A tryptophan in a glycine-rich loop was the landmark of this site, with acidic residues nearby and a hydrophobic patch on a neighbouring helix. The target was a DUF6892 domain-containing protein from Streptomyces, and the binder was a 64-residue minibinder. Nobody measured an affinity here, and every structure and outcome is a prediction.

Target sequence: MAAFKDFNLKLVVIDVLMYRQGLLTPAFDLDTRMRERGIEIPAVYVLENDIDDEILDESRTFFEELVIADELLAEVDLLCFDAGQEIYRHCAPAWGGEDDLFDIRSLDDLALLPNLKRVTAVHDGVLVAPGKWETFAARGIEAS

Starting binder: DVLEILFPFEAVDEDGNEYYFNVRIYIGKKGDIYVIIRKRKGELTEEILEKILEKVAEKIEEAQ

Folding the sequences together gives this model.
């Protein structure tokens, strides 16, 4: 049973598997789900209701409860920590990338990714874990 | 009848600092405008925001 300790790192893994590679299906599509509820533009909705600074409850529940098979975790050879990733639009559709909402503070969950070879956006992205450069170097992971 | 416009904003200042933002514009039926600025690189200073908003105005005019 693969359980992530850091939810925000889990989101980056989901972004790769669900949105970049399409291996984790069916994809969570916030726009479709909110339109079914009568909300045409999620980003406008959260701004008008002053909830633009949080992860939507529906999104948090779905991604927290999502179980990722070990076979899929083994397919992850690249992670991107960029603030512009697709998953963030599905969690907080008007997020500006300026606050700590999605900050990743621990890399302990890298143990769940046996084939991870490369990571990007390490300096400018959401990864703030102490010792991150040293952690990647020690594991032989190419970091940029 | 909601119009969505997406564009990147990239700049380098006099000191060589780089800026990269993704900008999303929603124009509602009543003409109300929402601008969402997603930081990729660099700080959203008042100077950078002013330049982004100038570009936003250009994009809106182009879209009619």

The binder's third strand supplied most of the starting interface. Its Y34 and I36 lay against the target's V44, L47, E48 and A94. Binder R38 and K39 hydrogen-bonded to the backbone of the target's W95 loop, while binder R40 and K41 reached target D82 and D124. Each candidate was a binder mutation made in the parent sequence, meaning the best design up to that point, and was compared with it.

K51L replaced a lysine in the binder's helix that had no lasting contact with the target. The predicted effect was positive, and L51 became part of the parent sequence. The leucine made no lasting contact either, so the interface did not explain the gain. It may have helped the binder's own fold.

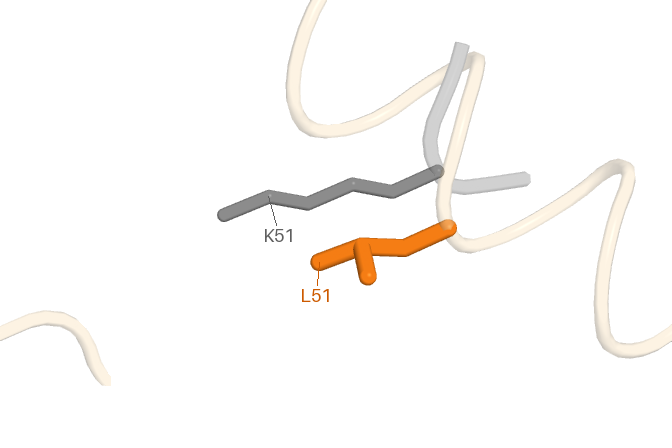
K51L in close-up, with the old side chain gray and the new one orange; target residues, blue in these views, are too distant to appear here. The close-ups each come from a single predicted structure, whose polar contacts are dashed; the discussion ignores those that don't recur across predictions.

R38N shortened a third-strand arginine that rested against target A83 and W95 and hydrogen-bonded to the backbone of both. By the model, this candidate was much less likely to bind. Asparagine kept the bond to W95 but lost A83, and binder K41 lost its salt bridge to target D124. A new bond from binder R24 to the backbone of target P93 did not compensate. Arginine's reach and hydrogen-bond donors probably let it bridge the two loops.

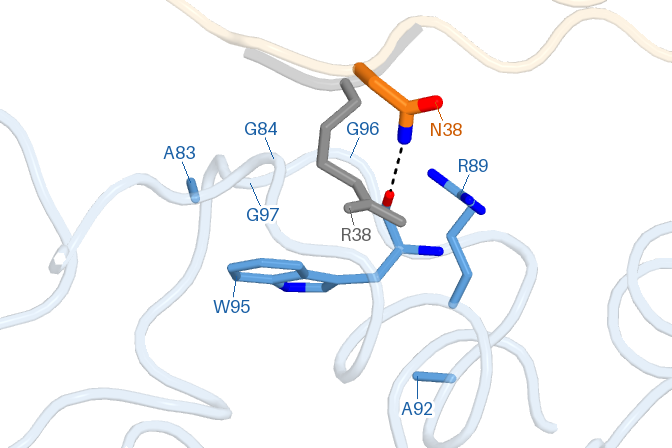
R38N among target A83, G84, W95 and G96.

I37K put a charge on the same strand, where isoleucine only grazed target W95 and G96. The predicted effect was negative. Lysine kept just a faint contact with G96. Since beta-branched residues favor strands, the cost may have been weaker support for this one.

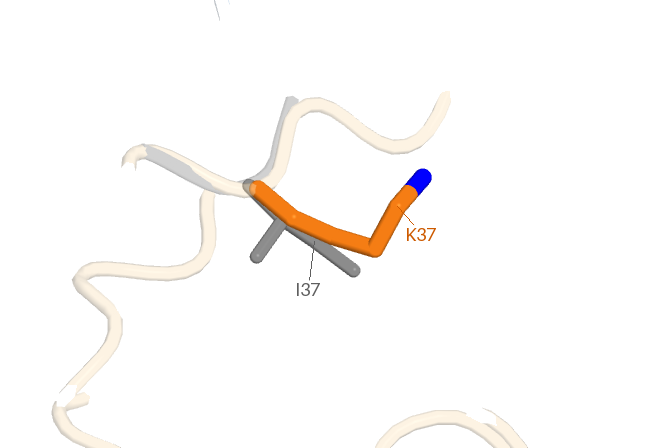
I37K, with no target residue near enough to draw.

N22H changed a second-strand asparagine that lightly touched target G84. Binding became far less likely in the model, which could no longer place the binder with confidence. A ring may fit poorly so near the target's backbone, although the light original contact offered little evidence.

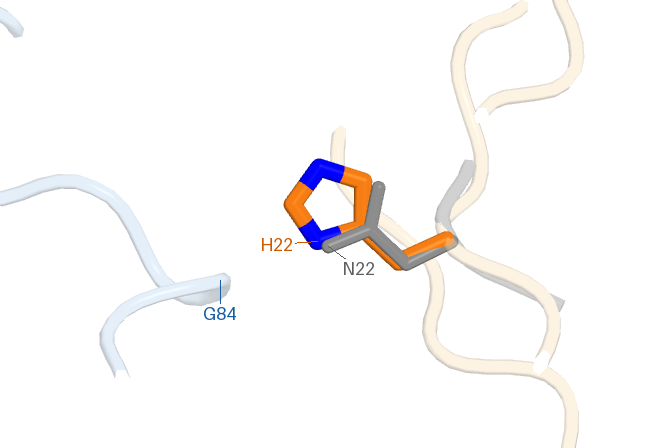
N22H beside target G84.

L44H altered a binder loop leucine at the fringe of target E98. The predicted effect was strongly negative, and no reliable complex emerged. That marginal contact hardly accounted for the loss, so the leucine may have mattered for packing within the binder.

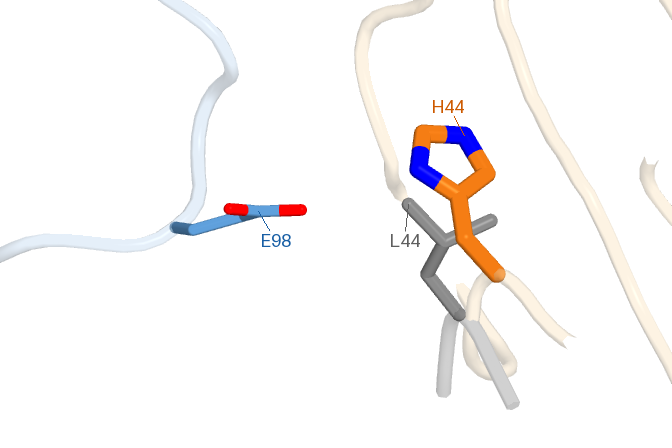
L44H near target E98.

E4A removed a first-strand glutamate that formed a salt bridge with target R89. This left the binder less likely to bind, by the model. Alanine had no persistent contact with the target, and the missing charge pair was the likely cause.

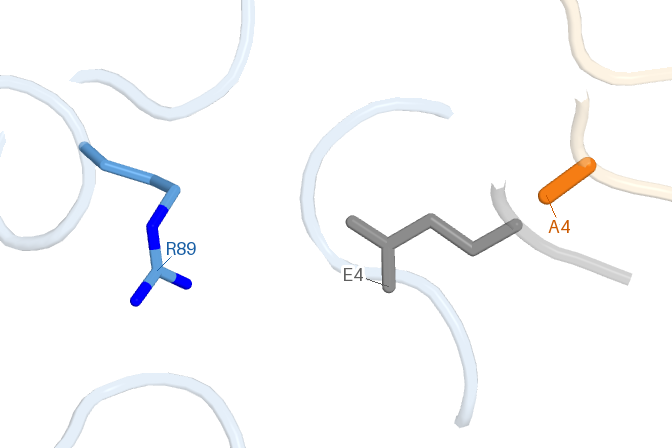
E4A next to target R89.

Y26R exchanged a second-strand tyrosine, which lay against target I41, for arginine. The model gave a large negative effect and no dependable binding arrangement. A flexible, charged side chain was probably a poor substitute for a ring on this hydrophobic patch.

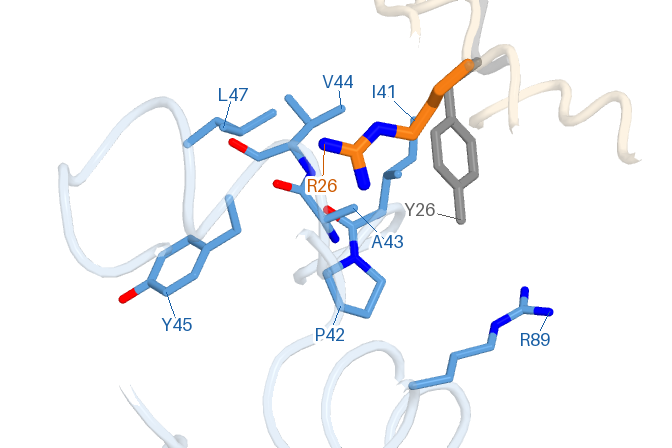
Y26R laid onto the earlier design's pose, with target I41, A43, V44, L47 and R89.

K41E reversed the charge of a third-strand lysine that leaned on target D124 and formed a salt bridge with it. The candidate was predicted to be far less likely to bind. Its position on the target became uncertain, plausibly because attraction to the aspartate had turned into repulsion.

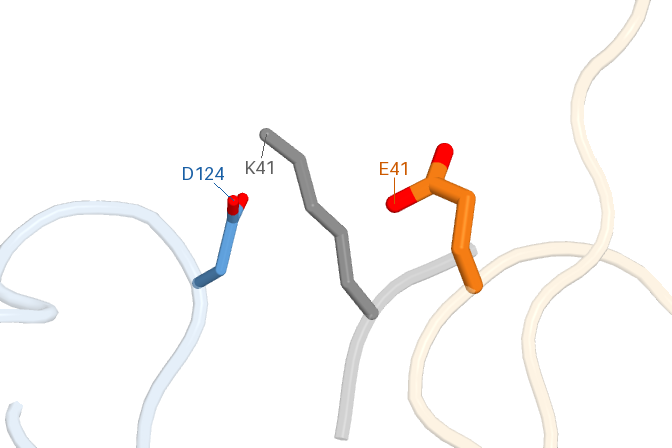
K41E with target D124.

I36W enlarged the third-strand isoleucine that, in the parent sequence, sat against target A43 and A94. The predicted effect was sharply negative. No trustworthy placement remained to inspect, but the indole's size or shape may not have suited the space between the target's helix and loop.

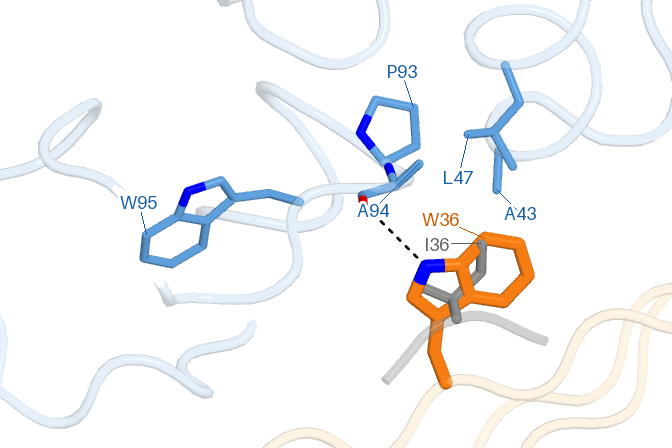
I36W amid target A43, L47, P93, A94 and W95.

I36L tried an isomer of that isoleucine at the same contact with target A43 and A94. By the model, binding was less likely. Leucine only brushed target A43, L47 and P93, and packing was lost between binder K39 and target G97 and between binder R40 and target D82. Moving the branch point apparently loosened the fit along the strand, despite the similar hydrophobicity.

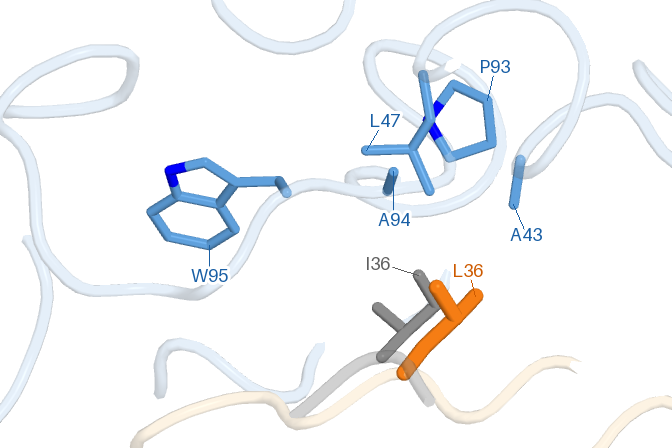
I36L with target A43, L47, P93, A94 and W95.

L6W introduced a bulky ring at a first-strand leucine with no consistent target contact. The predicted effect was large and negative, and the model could not settle on a bound arrangement. The contacts gave no explanation, though disturbed packing in the binder's sheet was one possibility.

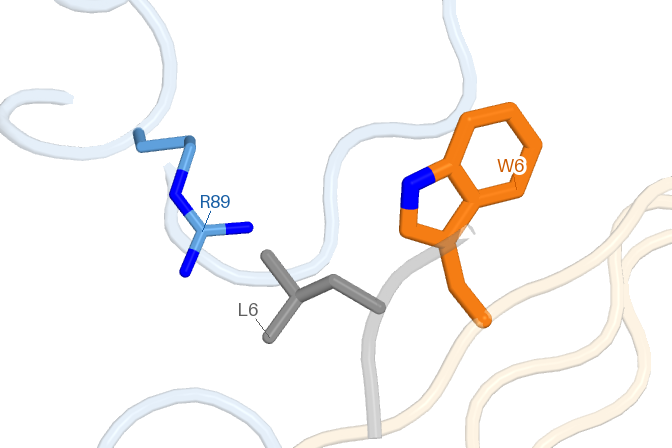
L6W and target R89.

F21Y added a hydroxyl to a second-strand phenylalanine that just reached target E98. The candidate was about as likely to bind as before, by the model, and the parent sequence kept F21. Tyrosine made the same glancing contact, so its hydroxyl seemed to add nothing useful.

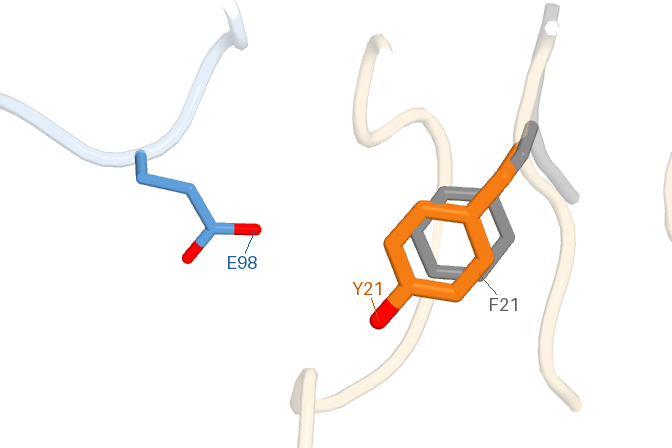
F21Y alongside target E98.

Y26F took the hydroxyl off the tyrosine resting on target I41. Here the predicted effect was negative. Phenylalanine nevertheless touched target I41, A43 and V44, and binder R24 gained a hydrogen bond to the backbone of target P93, so the contacts did not explain the decline. Together with Y26R, this suggested that a ring preserved part of tyrosine's value and that the hydroxyl also mattered.

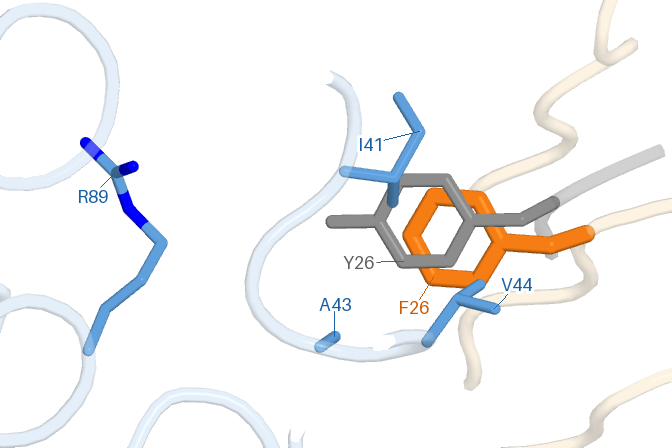
Y26F with target I41, A43, V44 and R89.

N22D made the asparagine bordering target G84 acidic, with little change in size. The model judged this candidate less likely to bind. Aspartate held no stable target contact, and binder R38 lost its hydrogen bond to the backbone of target A83. Taken with N22H, this pointed to a preference for a small, neutral amide.

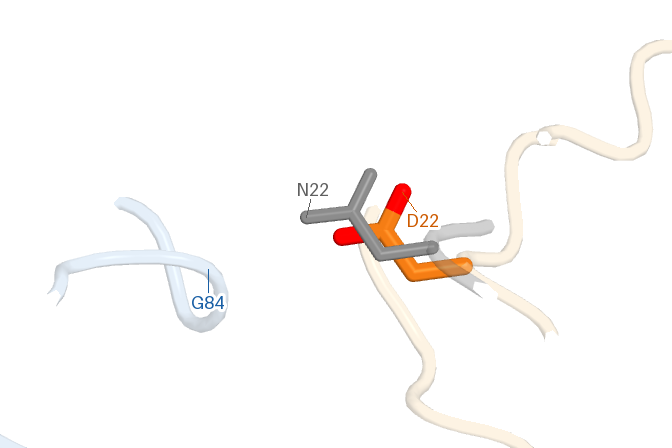
N22D near target G84.

K41H placed histidine where lysine had paired with target D124. The predicted effect was negative, though milder than that of K41E. Histidine hydrogen-bonded to D124 but formed no salt bridge. The series fitted simple electrostatics, with a positive side chain best, a mostly neutral one poorer and a negative one poorest.

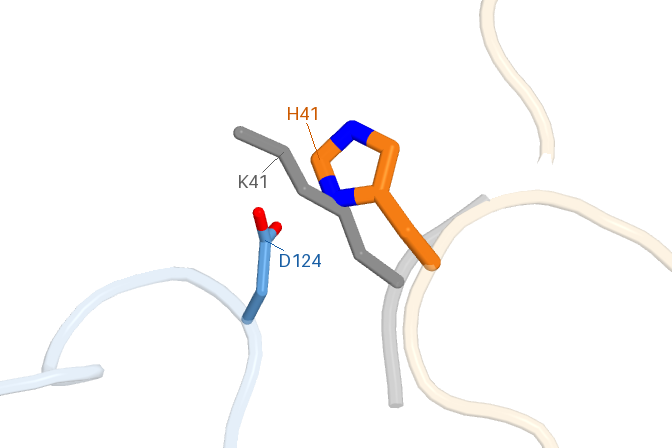
K41H beside target D124.

R38Y substituted an aromatic ring for the arginine linking the backbones of target A83 and W95. Predicted binding became much less likely, with no convincing placement of the binder. Like asparagine, tyrosine presumably lacked the combination of length, flexibility and donors needed to engage both loops.

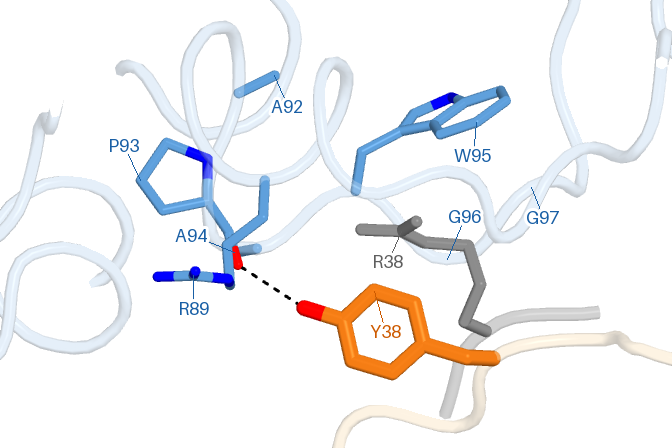
R38Y with target R89 and the stretch from A92 to G97.

V2A trimmed a valine near the binder's N terminus that nestled against target E40 and I41. The predicted effect was strongly negative, and the complex lost its well-defined arrangement. Valine may have secured this edge of the interface by covering target I41, which a lone methyl group would do poorly.

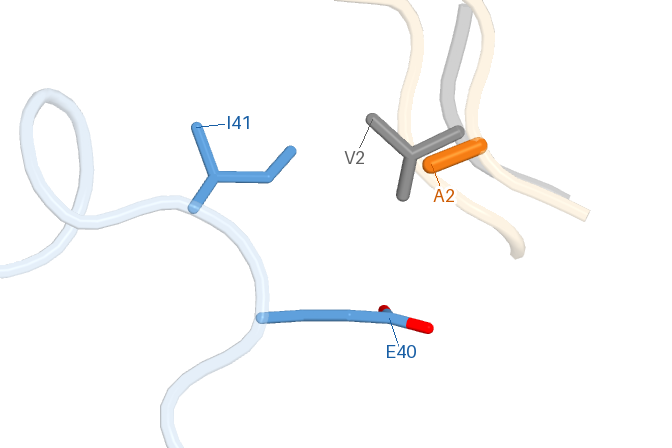
V2A next to target E40 and I41.

V56A trimmed a valine in the binder's helix that had no regular contact with the target. The predicted effect was neutral, and the mutation was not kept. Alanine also stayed clear of the target, and the helix seemed to tolerate either residue.

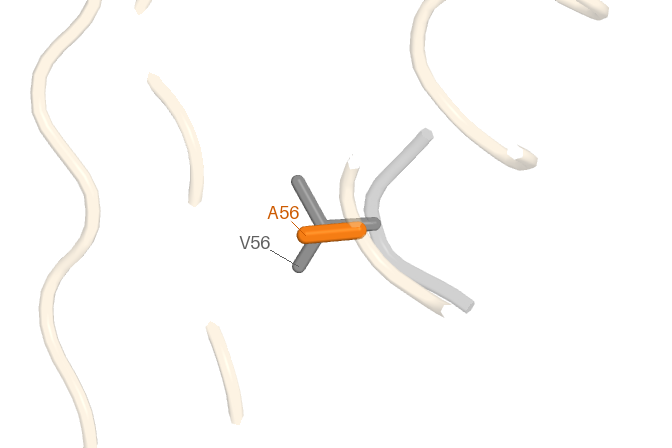
V56A, with no target residue within drawing distance.

I36F put a phenyl ring in place of the isoleucine contacting target A43 and A94. This candidate was far more likely to bind, by the model, and became the parent sequence. Phenylalanine kept both alanine contacts and added target V44 and L47. Binder Y34 also gained packing against target I41, although binder E4 came close to the like-charged target D31. Given the leucine and tryptophan results, a single flat ring probably matched the space between helix and loop especially well.

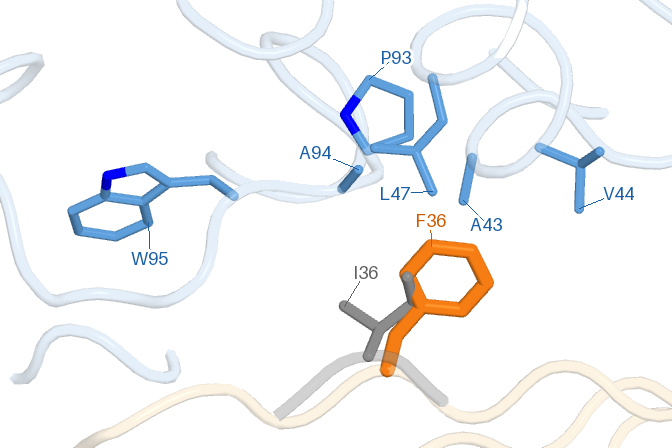
I36F among target A43, V44, L47, P93, A94 and W95.

The best design overall was K51L+I36F, which the model found far more likely to bind than the starting binder, with a confidently predicted interface.

Final binder: DVLEILFPFEAVDEDGNEYYFNVRIYIGKKGDIYVFIRKRKGELTEEILELILEKVAEKIEEAQ

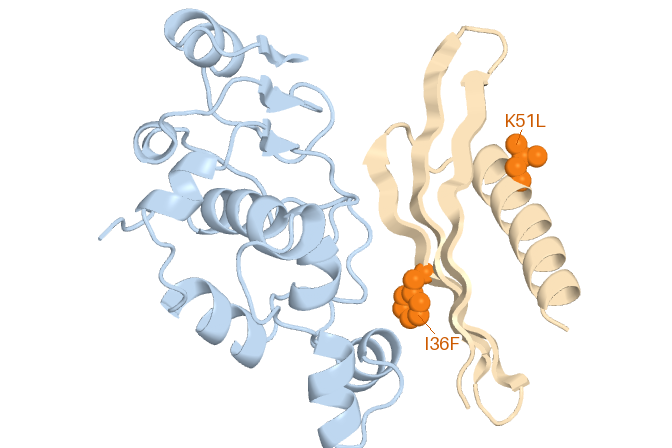
The whole final complex, with the target pale blue, the binder pale orange and the side chains of K51L+I36F as orange spheres.

The predictions favored a binder strand running along the target's W95 loop, with phenylalanine at binder position 36 against target A43, V44, L47 and A94, arginine at 38 bonding to the backbones of target A83 and W95, and lysine at 41 pairing with target D124. Binder K39 added a backbone hydrogen bond to target G96 and a salt bridge to target E98, and binder R40 paired with target D82, though neither position was varied. Around target I41, the favored design placed binder V2, Y26 and the untested Y34, while binder E4 supplied a negative charge for target R89. Away from the main contacts, the model preferred leucine at binder position 51 and the original N22, I37 and L44.

The binder changes to avoid, by these predictions, were leucine or tryptophan at 36, asparagine or tyrosine at 38, and removing or reversing the charges that paired with target R89 and D124. Shrinking V2, replacing Y26 with arginine or phenylalanine, and putting tryptophan at 6 were also disfavored.